A surface that mixes acidic loops with exposed nonpolar side chains poses two chemical problems at once. A binder has to cover the greasy parts, yet supply partners for any carboxylates and backbone groups that it cuts off from water. The site here, on a phosphotyrosine protein phosphatase I domain-containing protein from Bacteroidaceae, was of this kind, and the binder was an antibody Fv.

Target sequence: MITEQYVSFGTAKLLKKAGFDEVCATFYSSKEGAPVLLHSRNSELEKKHYSRPTQALAARWLREVHGLNISACFNSNTYKSAVKGWFYMREDTNRNDPDSVYCDIQDYESYEAAFEAGLQKALKLIIKNKEQ

Starting design: VH: QVQLTESGPGLVAPSQSLSITCTVSGFSLTDYDVHWVRQPPGKGLEWLVVIEYSGNKYYNSALKSRLSISKDNSKSQVFLKMNSLQTDDTAMYYCARGKTMGYWGQGTTLTVSS VL: DIELTQSPATLSVTPGDSVSLSCRASQSLKFNLHWYQQKSHESPRLLIKYATFRNSGIPSRFSGSGSGTDFTLSINSVETEDFGMYFCQQSFSYPWTFGGGTKLEIK

Predicted structure:
Amino acid sequence: MITEQYVSFGTAKLLKKAGFDEVCATFYSSKEGAPVLLHSRNSELEKKHYSRPTQALAARWLREVHGLNISACFNSNTYKSAVKGWFYMREDTNRNDPDSVYCDIQDYESYEAAFEAGLQKALKLIIKNKEQ
Amino acid sequence: QVQLTESGPGLVAPSQSLSITCTVSGFSLTDYDVHWVRQPPGKGLEWLVVIEYSGNKYYNSALKSRLSISKDNSKSQVFLKMNSLQTDDTAMYYCARGKTMGYWGQGTTLTVSS
Amino acid sequence: DIELTQSPATLSVTPGDSVSLSCRASQSLKFNLHWYQQKSHESPRLLIKYATFRNSGIPSRFSGSGSGTDFTLSINSVETEDFGMYFCQQSFSYPWTFGGGTKLEIK
């Protein structure tokens, strides 16, 4: 069955730390538990509760608020044909210098795994800049 | 203004060792990688070595035994050392910044001759 | 080490011609391939990063395409200032490597 893809618990924690405060239908109350159904935003939640957006909503927030665009790509070459070859690219749309684009060299098992890795990296960059 | 400037001795005798310095401005060596690339007269580009912002180092396999790289973050300087110079080490030596090598110095010429 | 093979070695053209330069890699690079221009007595200039992204200040007549093992630099309507050497360079795996270059010269 195909369903909407939500961010992982770890990504939800990074989103809250990076300042994500959009309304979501569910949140994580713990790493292991089922998501809690409650329309809410991070600023309304307990310190260790984390809004649970879809990957699409998290990506849109990164793009519109921070100018960070994440793309997941399929590696179509035949190298190591037994290994699934998805990877991500990141673009900083607020810059036009040599370092405004990045292509990950690591392979991921799926589109969604590559995309999640890209989201996490973008969020870590935002957090690092805030702590400076 | 991002700038990189190479400096070195110009002319050296075979078998000697030398150090070439890349002095940078407009960015911190704790944020960006710096590469060394050389170009023999009339020939193509050869990547030599990188020192990453973290301090990790990676070398051209053929030259690893003769090269070392270090940096001084507080002085904004990166140092390339080469041992056992030979005449075929004659080249223009460049430093360049970043994962895409988008900023280059003007280069410094090294001539190895007796 | 990853080998990059550039072809042709020399292109002789008249200003206004459109040209394509090829770079082939010995293994997949994904998009980790960059194009540089080098004019006589100058440092290399980054033209295209990550196969397809034009660097800041690069005229729109330059474009890059390809991924994996086959890459192309295209110049639409060559101008007199475009003559010089063109190099591809991979950043997929250390040690980084350059192609042998293509010389673009006036016919």

All structures and binding outcomes described here were estimated by computation, and none was measured. Residues are numbered sequentially along each chain; those marked heavy or light belong to the antibody, and all others to the target. Each step applied script-chosen mutations to the running best, which was replaced only when a variant improved on it.

## Step 1: light S56G

Light S56, in CDR-L2, lay against target N96 and hydrogen-bonded to its backbone. The predicted verdict on light S56G was an improved binder, and it became the running best. Glycine only grazed N96, so the direct contacts did not explain the gain. Its greater backbone freedom may have let the loop settle more comfortably.

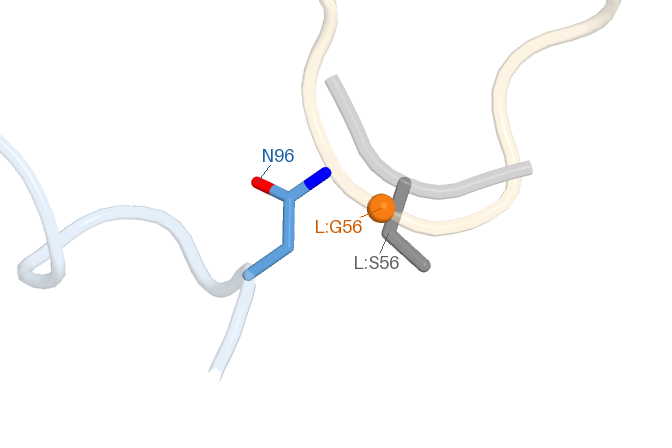
Light S56G beside target N96, with the old side chain in gray, the new residue in orange and the target in blue. Only one of the repeated predictions is pictured each time, with dashes for its possible hydrogen bonds; the discussion ignores those that don't recur across predictions.

## Step 2: light F31H

Light F31, in CDR-L1, covered a nonpolar patch formed by target strand residues F87, M89 and C103. The computed effect of light F31H was unfavorable for binding. Histidine reached the same residues, but its polar ring was probably costlier to bury there. Elsewhere some packing was gained, while a salt bridge from heavy D31 to target K128 and a hydrogen bond from light K30 to the Q106 backbone disappeared.

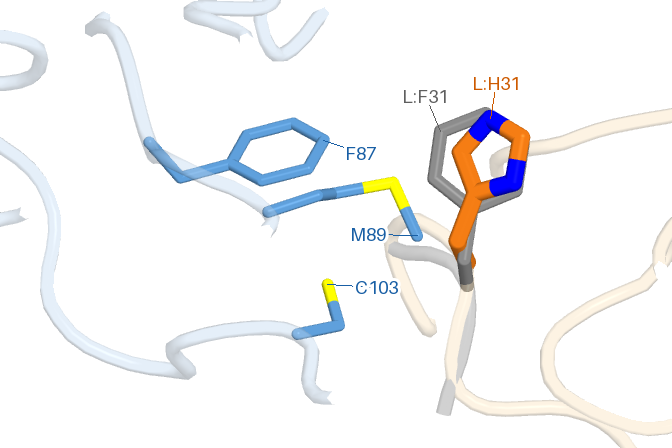
Light F31H with target F87, M89 and C103.

## Step 3: light K30L

Light K30, also in CDR-L1, touched target N75 and F87, hydrogen-bonded to the backbone of I105 and Q106, and formed a salt bridge with D107. For light K30L, the predicted call was worse binding. Leucine rested against N75, F87 and I105 but made none of the polar bonds. Nonpolar contact apparently could not replace a charged donor beside this acidic loop.

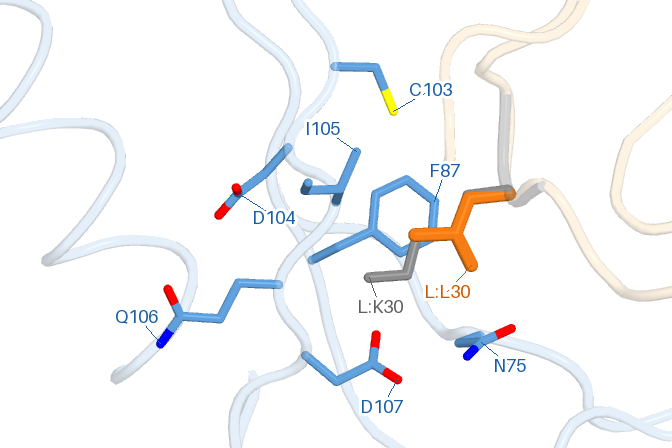
Light K30L with target N75, F87 and the stretch from C103 to D107.

## Step 4: heavy Y103G

Heavy Y103, in CDR-H3, leaned on target P98. Heavy Y103G was predicted to weaken binding greatly. Glycine kept no lasting hold on the target, and the heavy D31 salt bridge to K128 was lost. Aromatic rings pair well with proline, and removing this one probably left P98 poorly covered.

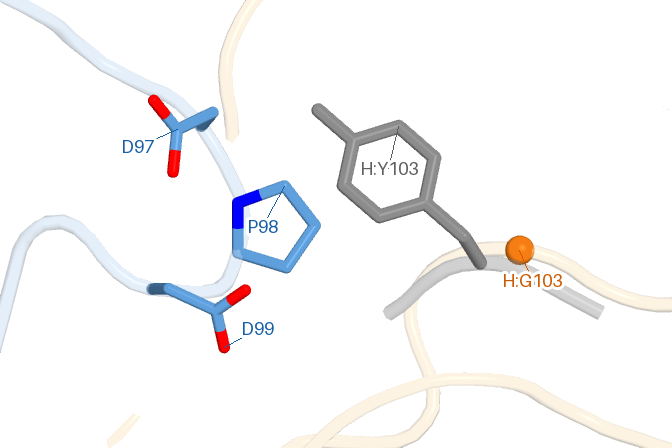
Heavy Y103G with target D97, P98 and D99.

## Step 5: light K49L

Light K49, a framework residue, lay along target P98 and hydrogen-bonded to N96, S100 and the backbone of D97. The light K49L form was expected to grip the target less tightly. Leucine met P98 and V101 but could not donate those bonds, which was the likely cost. New light-chain contacts with N77 and Y79 appeared, while others were lost, including a light R54 backbone bond to N96 and the heavy D31 salt bridge.

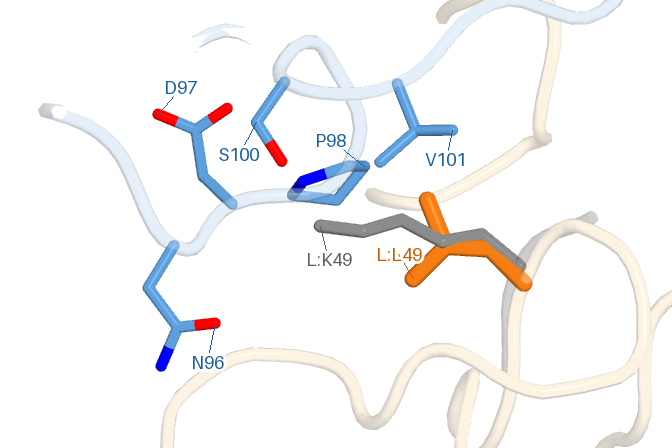
Light K49L with target N96, D97, P98, S100 and V101.

## Step 6: heavy Y103E + light Y50F

Heavy Y103 touched target P98, while light Y50, in CDR-L2, spanned V101, Y102 and C103. The heavy Y103E + light Y50F variant was predicted to perform far worse than the running best. Both new residues kept those neighbors, but the salt bridges from heavy R97 to D99 and heavy D31 to K128 vanished, despite new hydrogen bonds elsewhere. A carboxylate beside an acidic loop seemed the likelier cause, though neither mutation was tested alone.

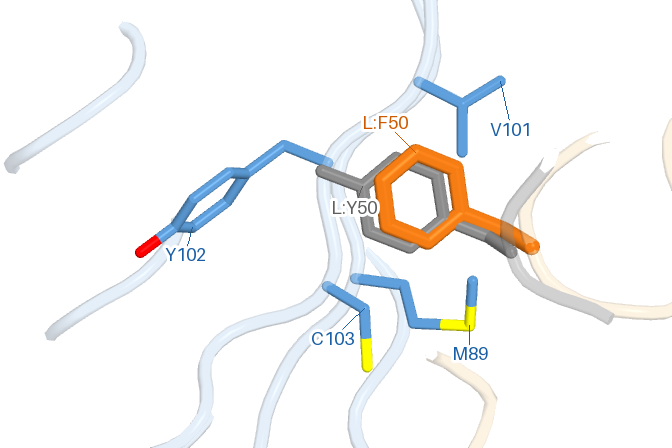
Light Y50F with target M89, V101, Y102 and C103.

## Step 7: heavy G102R + light F92K

Heavy G102, in CDR-H3, only brushed target P98, and light F92, in CDR-L3, rested on I105. The computed verdict on heavy G102R + light F92K was a severely impaired binder. The complex could not be modelled reliably, so no new contacts could be read. Arginine may have lacked room, or lysine may have suited the nonpolar I105 poorly.

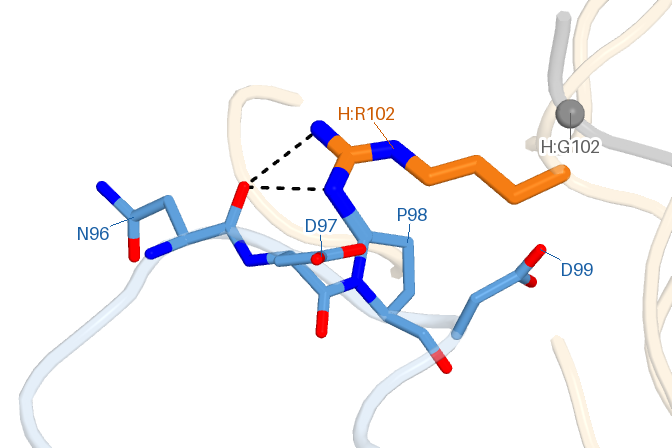
Heavy G102R with target N96, D97, P98 and D99.

## Step 8: heavy G98N + light K30R

Heavy G98, in CDR-H3, scarcely reached target D99, while light K30 engaged D107 and the neighboring backbone. The predicted effect of heavy G98N + light K30R was favorable for binding, and both mutations joined light S56G in the running best.

Asparagine lay against D99 and hydrogen-bonded to it. Arginine kept the D107 salt bridge and the backbone bonds to I105 and Q106, added one to D104, and touched F87 and I105. Its broad guanidinium group can serve several acceptors at once. Either mutation, or both, could have supplied the gain.

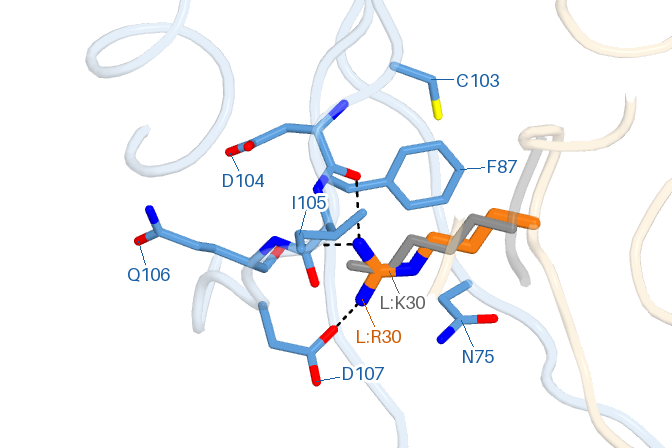
Light K30R with target N75, F87 and the stretch from C103 to D107.

## Step 9: light F53H

Light F53, in CDR-L2, sat over target M89, E91 and V101. For light F53H, the computed call was no appreciable difference, and phenylalanine stayed. Histidine kept V101, gave up M89 and hydrogen-bonded to E91, while light G56 lost a backbone bond to N96. At this partly charged spot, a polar bond plausibly offset the lost packing.

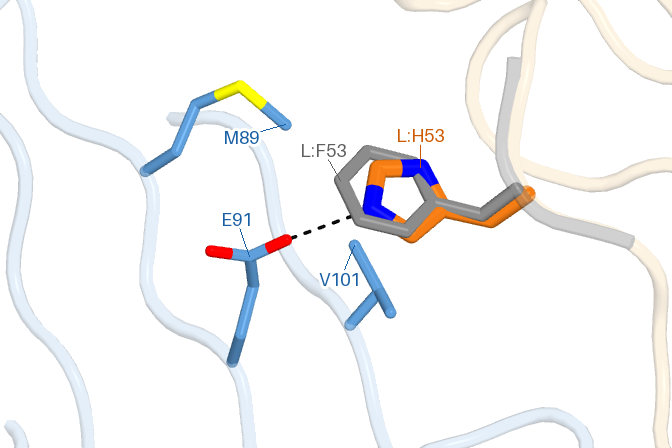
Light F53H with target M89, E91 and V101.

## Step 10: light F31L + light R54K

Light F31 covered target F87, M89 and C103, and light R54, in CDR-L2, bonded to N96 through its own backbone. Light F31L + light R54K was predicted to leave binding about unchanged, and the pair was not kept. Lysine preserved the backbone bond, which needs no particular side chain. Leucine reached only M89, light R30 gained contact with N75, and light G56 lost a bond to N96. A smaller nonpolar residue seemed tolerable at light 31, unless the second mutation masked a loss.

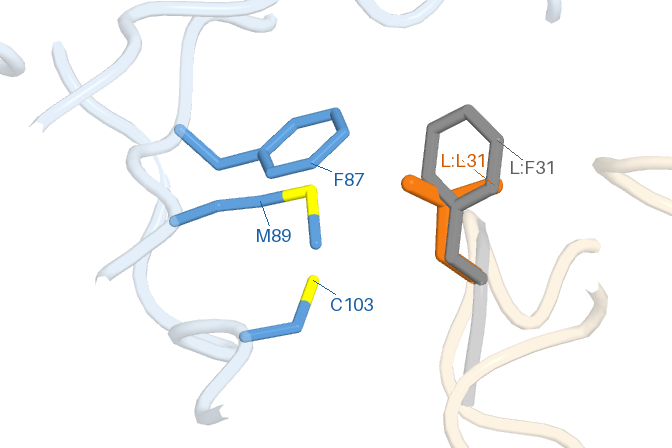
Light F31L with target F87, M89 and C103.

## Step 11: heavy Y32D + heavy N98F

Heavy Y32, in CDR-H1, by now only skimmed target D99, whereas heavy N98 hydrogen-bonded to it. The heavy Y32D + heavy N98F form was modelled as gripping the target far less tightly. Aspartate found no stable partner, phenylalanine hardly met D99, and light G56 lost a bond to N96. Removing a donor and adding negative charge near D99 could each have hurt, and their shares could not be separated.

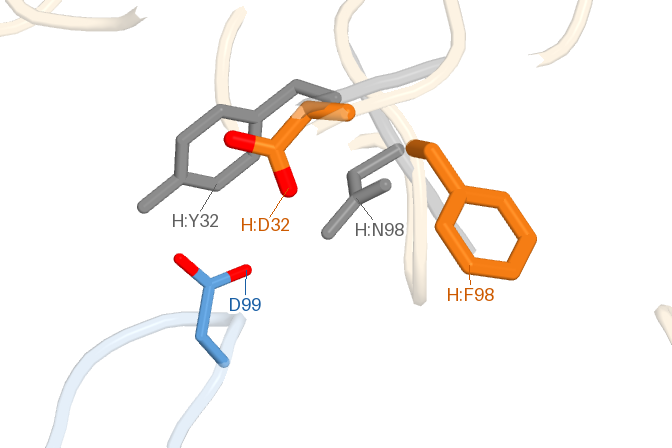
Heavy Y32D + heavy N98F with target D99.

## Step 12: light F31H

Light F31 still covered target F87, M89 and C103, now with light R30 as its neighbor. In this setting, the light F31H variant was predicted to perform worse than the running best. Histidine retained only M89, although light R30 picked up N75. Since histidine had also fallen short in step 2 with the patch contacts intact, its polarity seemed a better explanation than its reach.

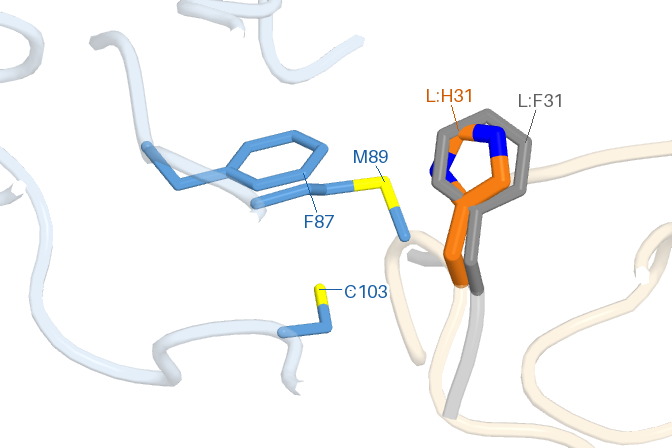
Light F31H with target F87, M89 and C103.

## Step 13: light F53A + light G56P

Light F53 lay over target M89, E91 and V101, and the backbone of light G56 hydrogen-bonded to N96. The predicted verdict on light F53A + light G56P was a greatly impaired binder.

Alanine made no persistent contact. Proline touched N96 and D97 without the hydrogen bonds, light K49 and light R54 lost their bonds to N96, and light L46 left P98. The heavy chain gained hydrogen bonds, but heavy R97 came close to the like charge of target R95. Lost packing and a stiffened CDR-L2 may both have contributed.

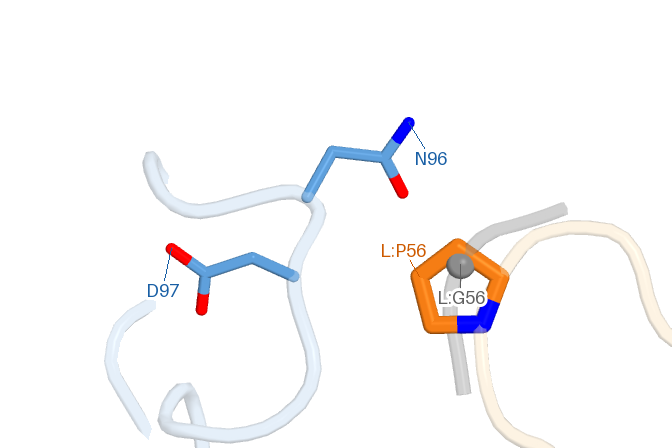
Light G56P with target N96 and D97.

## Step 14: heavy T100A

Heavy T100, in CDR-H3, touched target P98 and hydrogen-bonded to its backbone. The computed effect of heavy T100A was favorable for binding, and it was carried into the running best. Alanine made only glancing contact with P98, and light G56 lost its bonds to N96, but heavy K99 now lay against target Y102. The smaller residue may have allowed a better fit of CDR-H3, although the contacts alone did not clearly explain the gain.

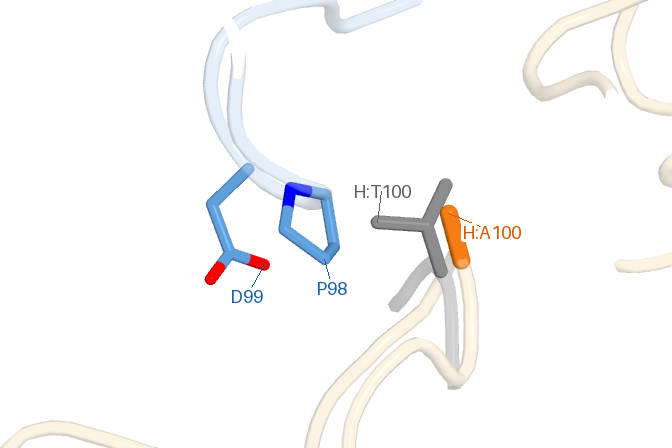
Heavy T100A with target P98 and D99.

## Step 15: light F31M

Light F31 remained on target F87, M89 and C103. For light F31M, the predicted call was worse binding. Methionine kept M89 and C103 but missed F87, and heavy K99 lost Y102. Leucine had also missed F87 in step 10 with no evident penalty, so methionine's flexibility or the lost heavy-chain contact may have mattered more.

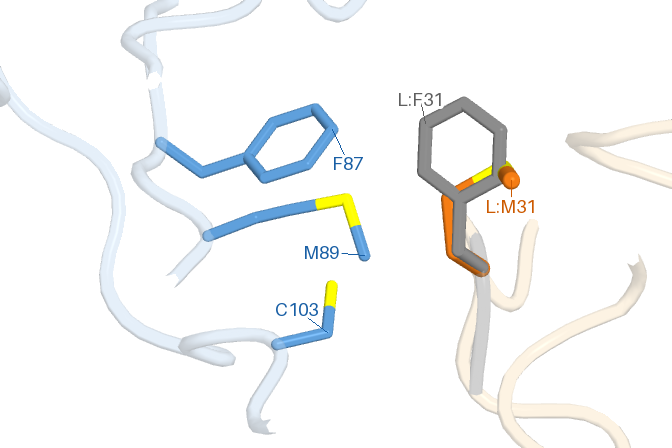
Light F31M with target F87, M89 and C103.

## Step 16: light F31Y

The starting point was again the ring of light F31 against target F87, M89 and C103. Light F31Y was expected to leave binding essentially unchanged, so the running best stood. Tyrosine held the same partners, and light K49 gained packing against D97. The shared benzene ring probably did the work, with the hydroxyl adding little.

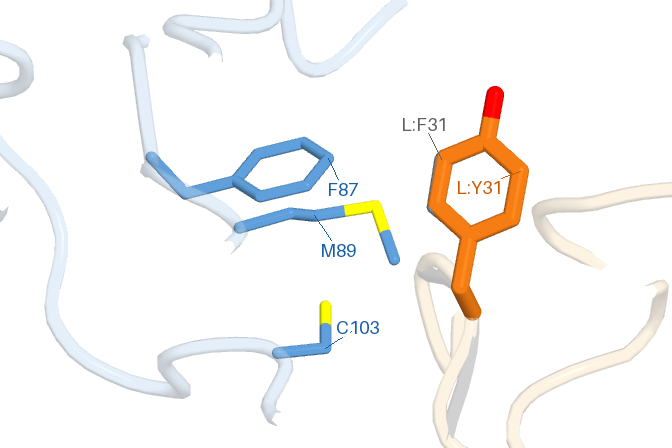
Light F31Y with target F87, M89 and C103.

## Step 17: heavy R97H + light N32T

Heavy R97, in CDR-H3, formed a salt bridge with target D99, and light N32, in CDR-L1, touched C103. The heavy R97H + light N32T form was predicted to grip the target much less tightly. Its placement on the target was too uncertain for contacts to be assigned. Histidine, shorter and mostly neutral, would probably be a poor substitute beside D99, but a cost from the branched threonine could not be excluded.

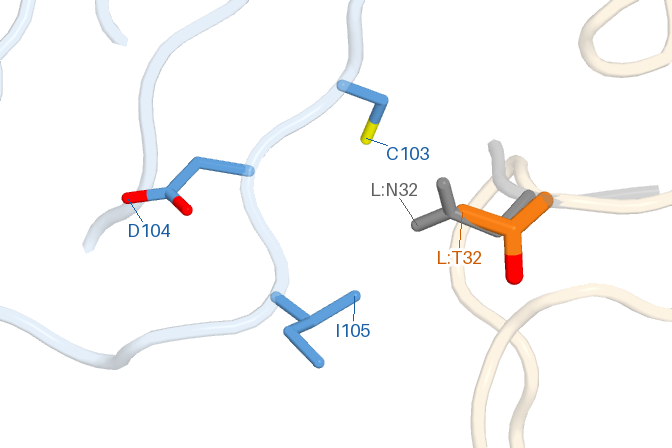
Light N32T with target C103, D104 and I105.

## The resulting design

The best design overall was the running best from step 14, carrying heavy G98N + heavy T100A + light K30R + light S56G. It was predicted to bind far better than the starting design, and its interface was modelled with confidence.

Final design: VH: QVQLTESGPGLVAPSQSLSITCTVSGFSLTDYDVHWVRQPPGKGLEWLVVIEYSGNKYYNSALKSRLSISKDNSKSQVFLKMNSLQTDDTAMYYCARNKAMGYWGQGTTLTVSS VL: DIELTQSPATLSVTPGDSVSLSCRASQSLRFNLHWYQQKSHESPRLLIKYATFRNGGIPSRFSGSGSGTDFTLSINSVETEDFGMYFCQQSFSYPWTFGGGTKLEIK

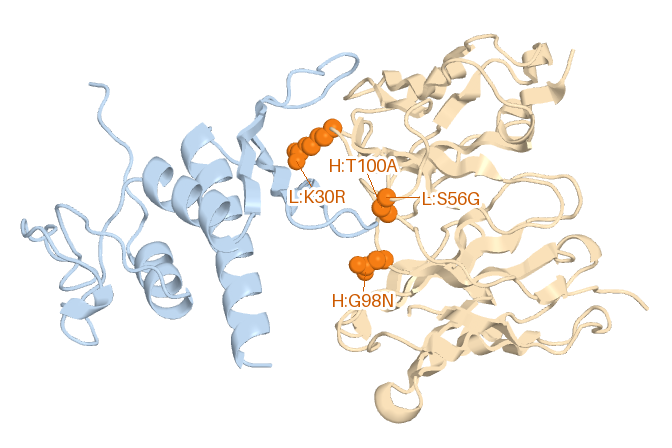
The whole final complex, with the target in pale blue, the binder in pale orange and the side chains that differ from the start as orange spheres.

## What the target asked of a binder

At the acidic loops, the predictions favored positive charges and hydrogen-bond donors. Heavy R97 and heavy N98 met target D99, light K49 bonded to N96, D97 and S100, and light R30 engaged D107 and the backbone before it. The gain from heavy N98 and light R30 was seen only as a pair. The charges were reversed where heavy D31 met target K128.

On the nonpolar surfaces, the favored design used rings: heavy Y103 on P98, light Y50 along V101 to C103, light F92 on I105, and light F31 on F87, M89 and C103. Tyrosine served about equally at light 31, as did leucine when paired with light R54K, and light 53 accepted histidine beside E91. Small residues were preferred at light 56 and heavy 100, where glycine and alanine improved predicted binding despite each removing a hydroxyl.

The predictions argued against leucine at light 30 or light 49, histidine or methionine at light 31, and stripping the side chain from heavy 103. With less certainty, because the mutations came in pairs, they also disfavored new acids near target P98 and D99, removing the polar partners of D99, arginine at heavy 102 with lysine at light 92, and alanine at light 53 with proline at light 56. Even on this acidic site, positive charge appeared useful only where it had room and a partner within reach.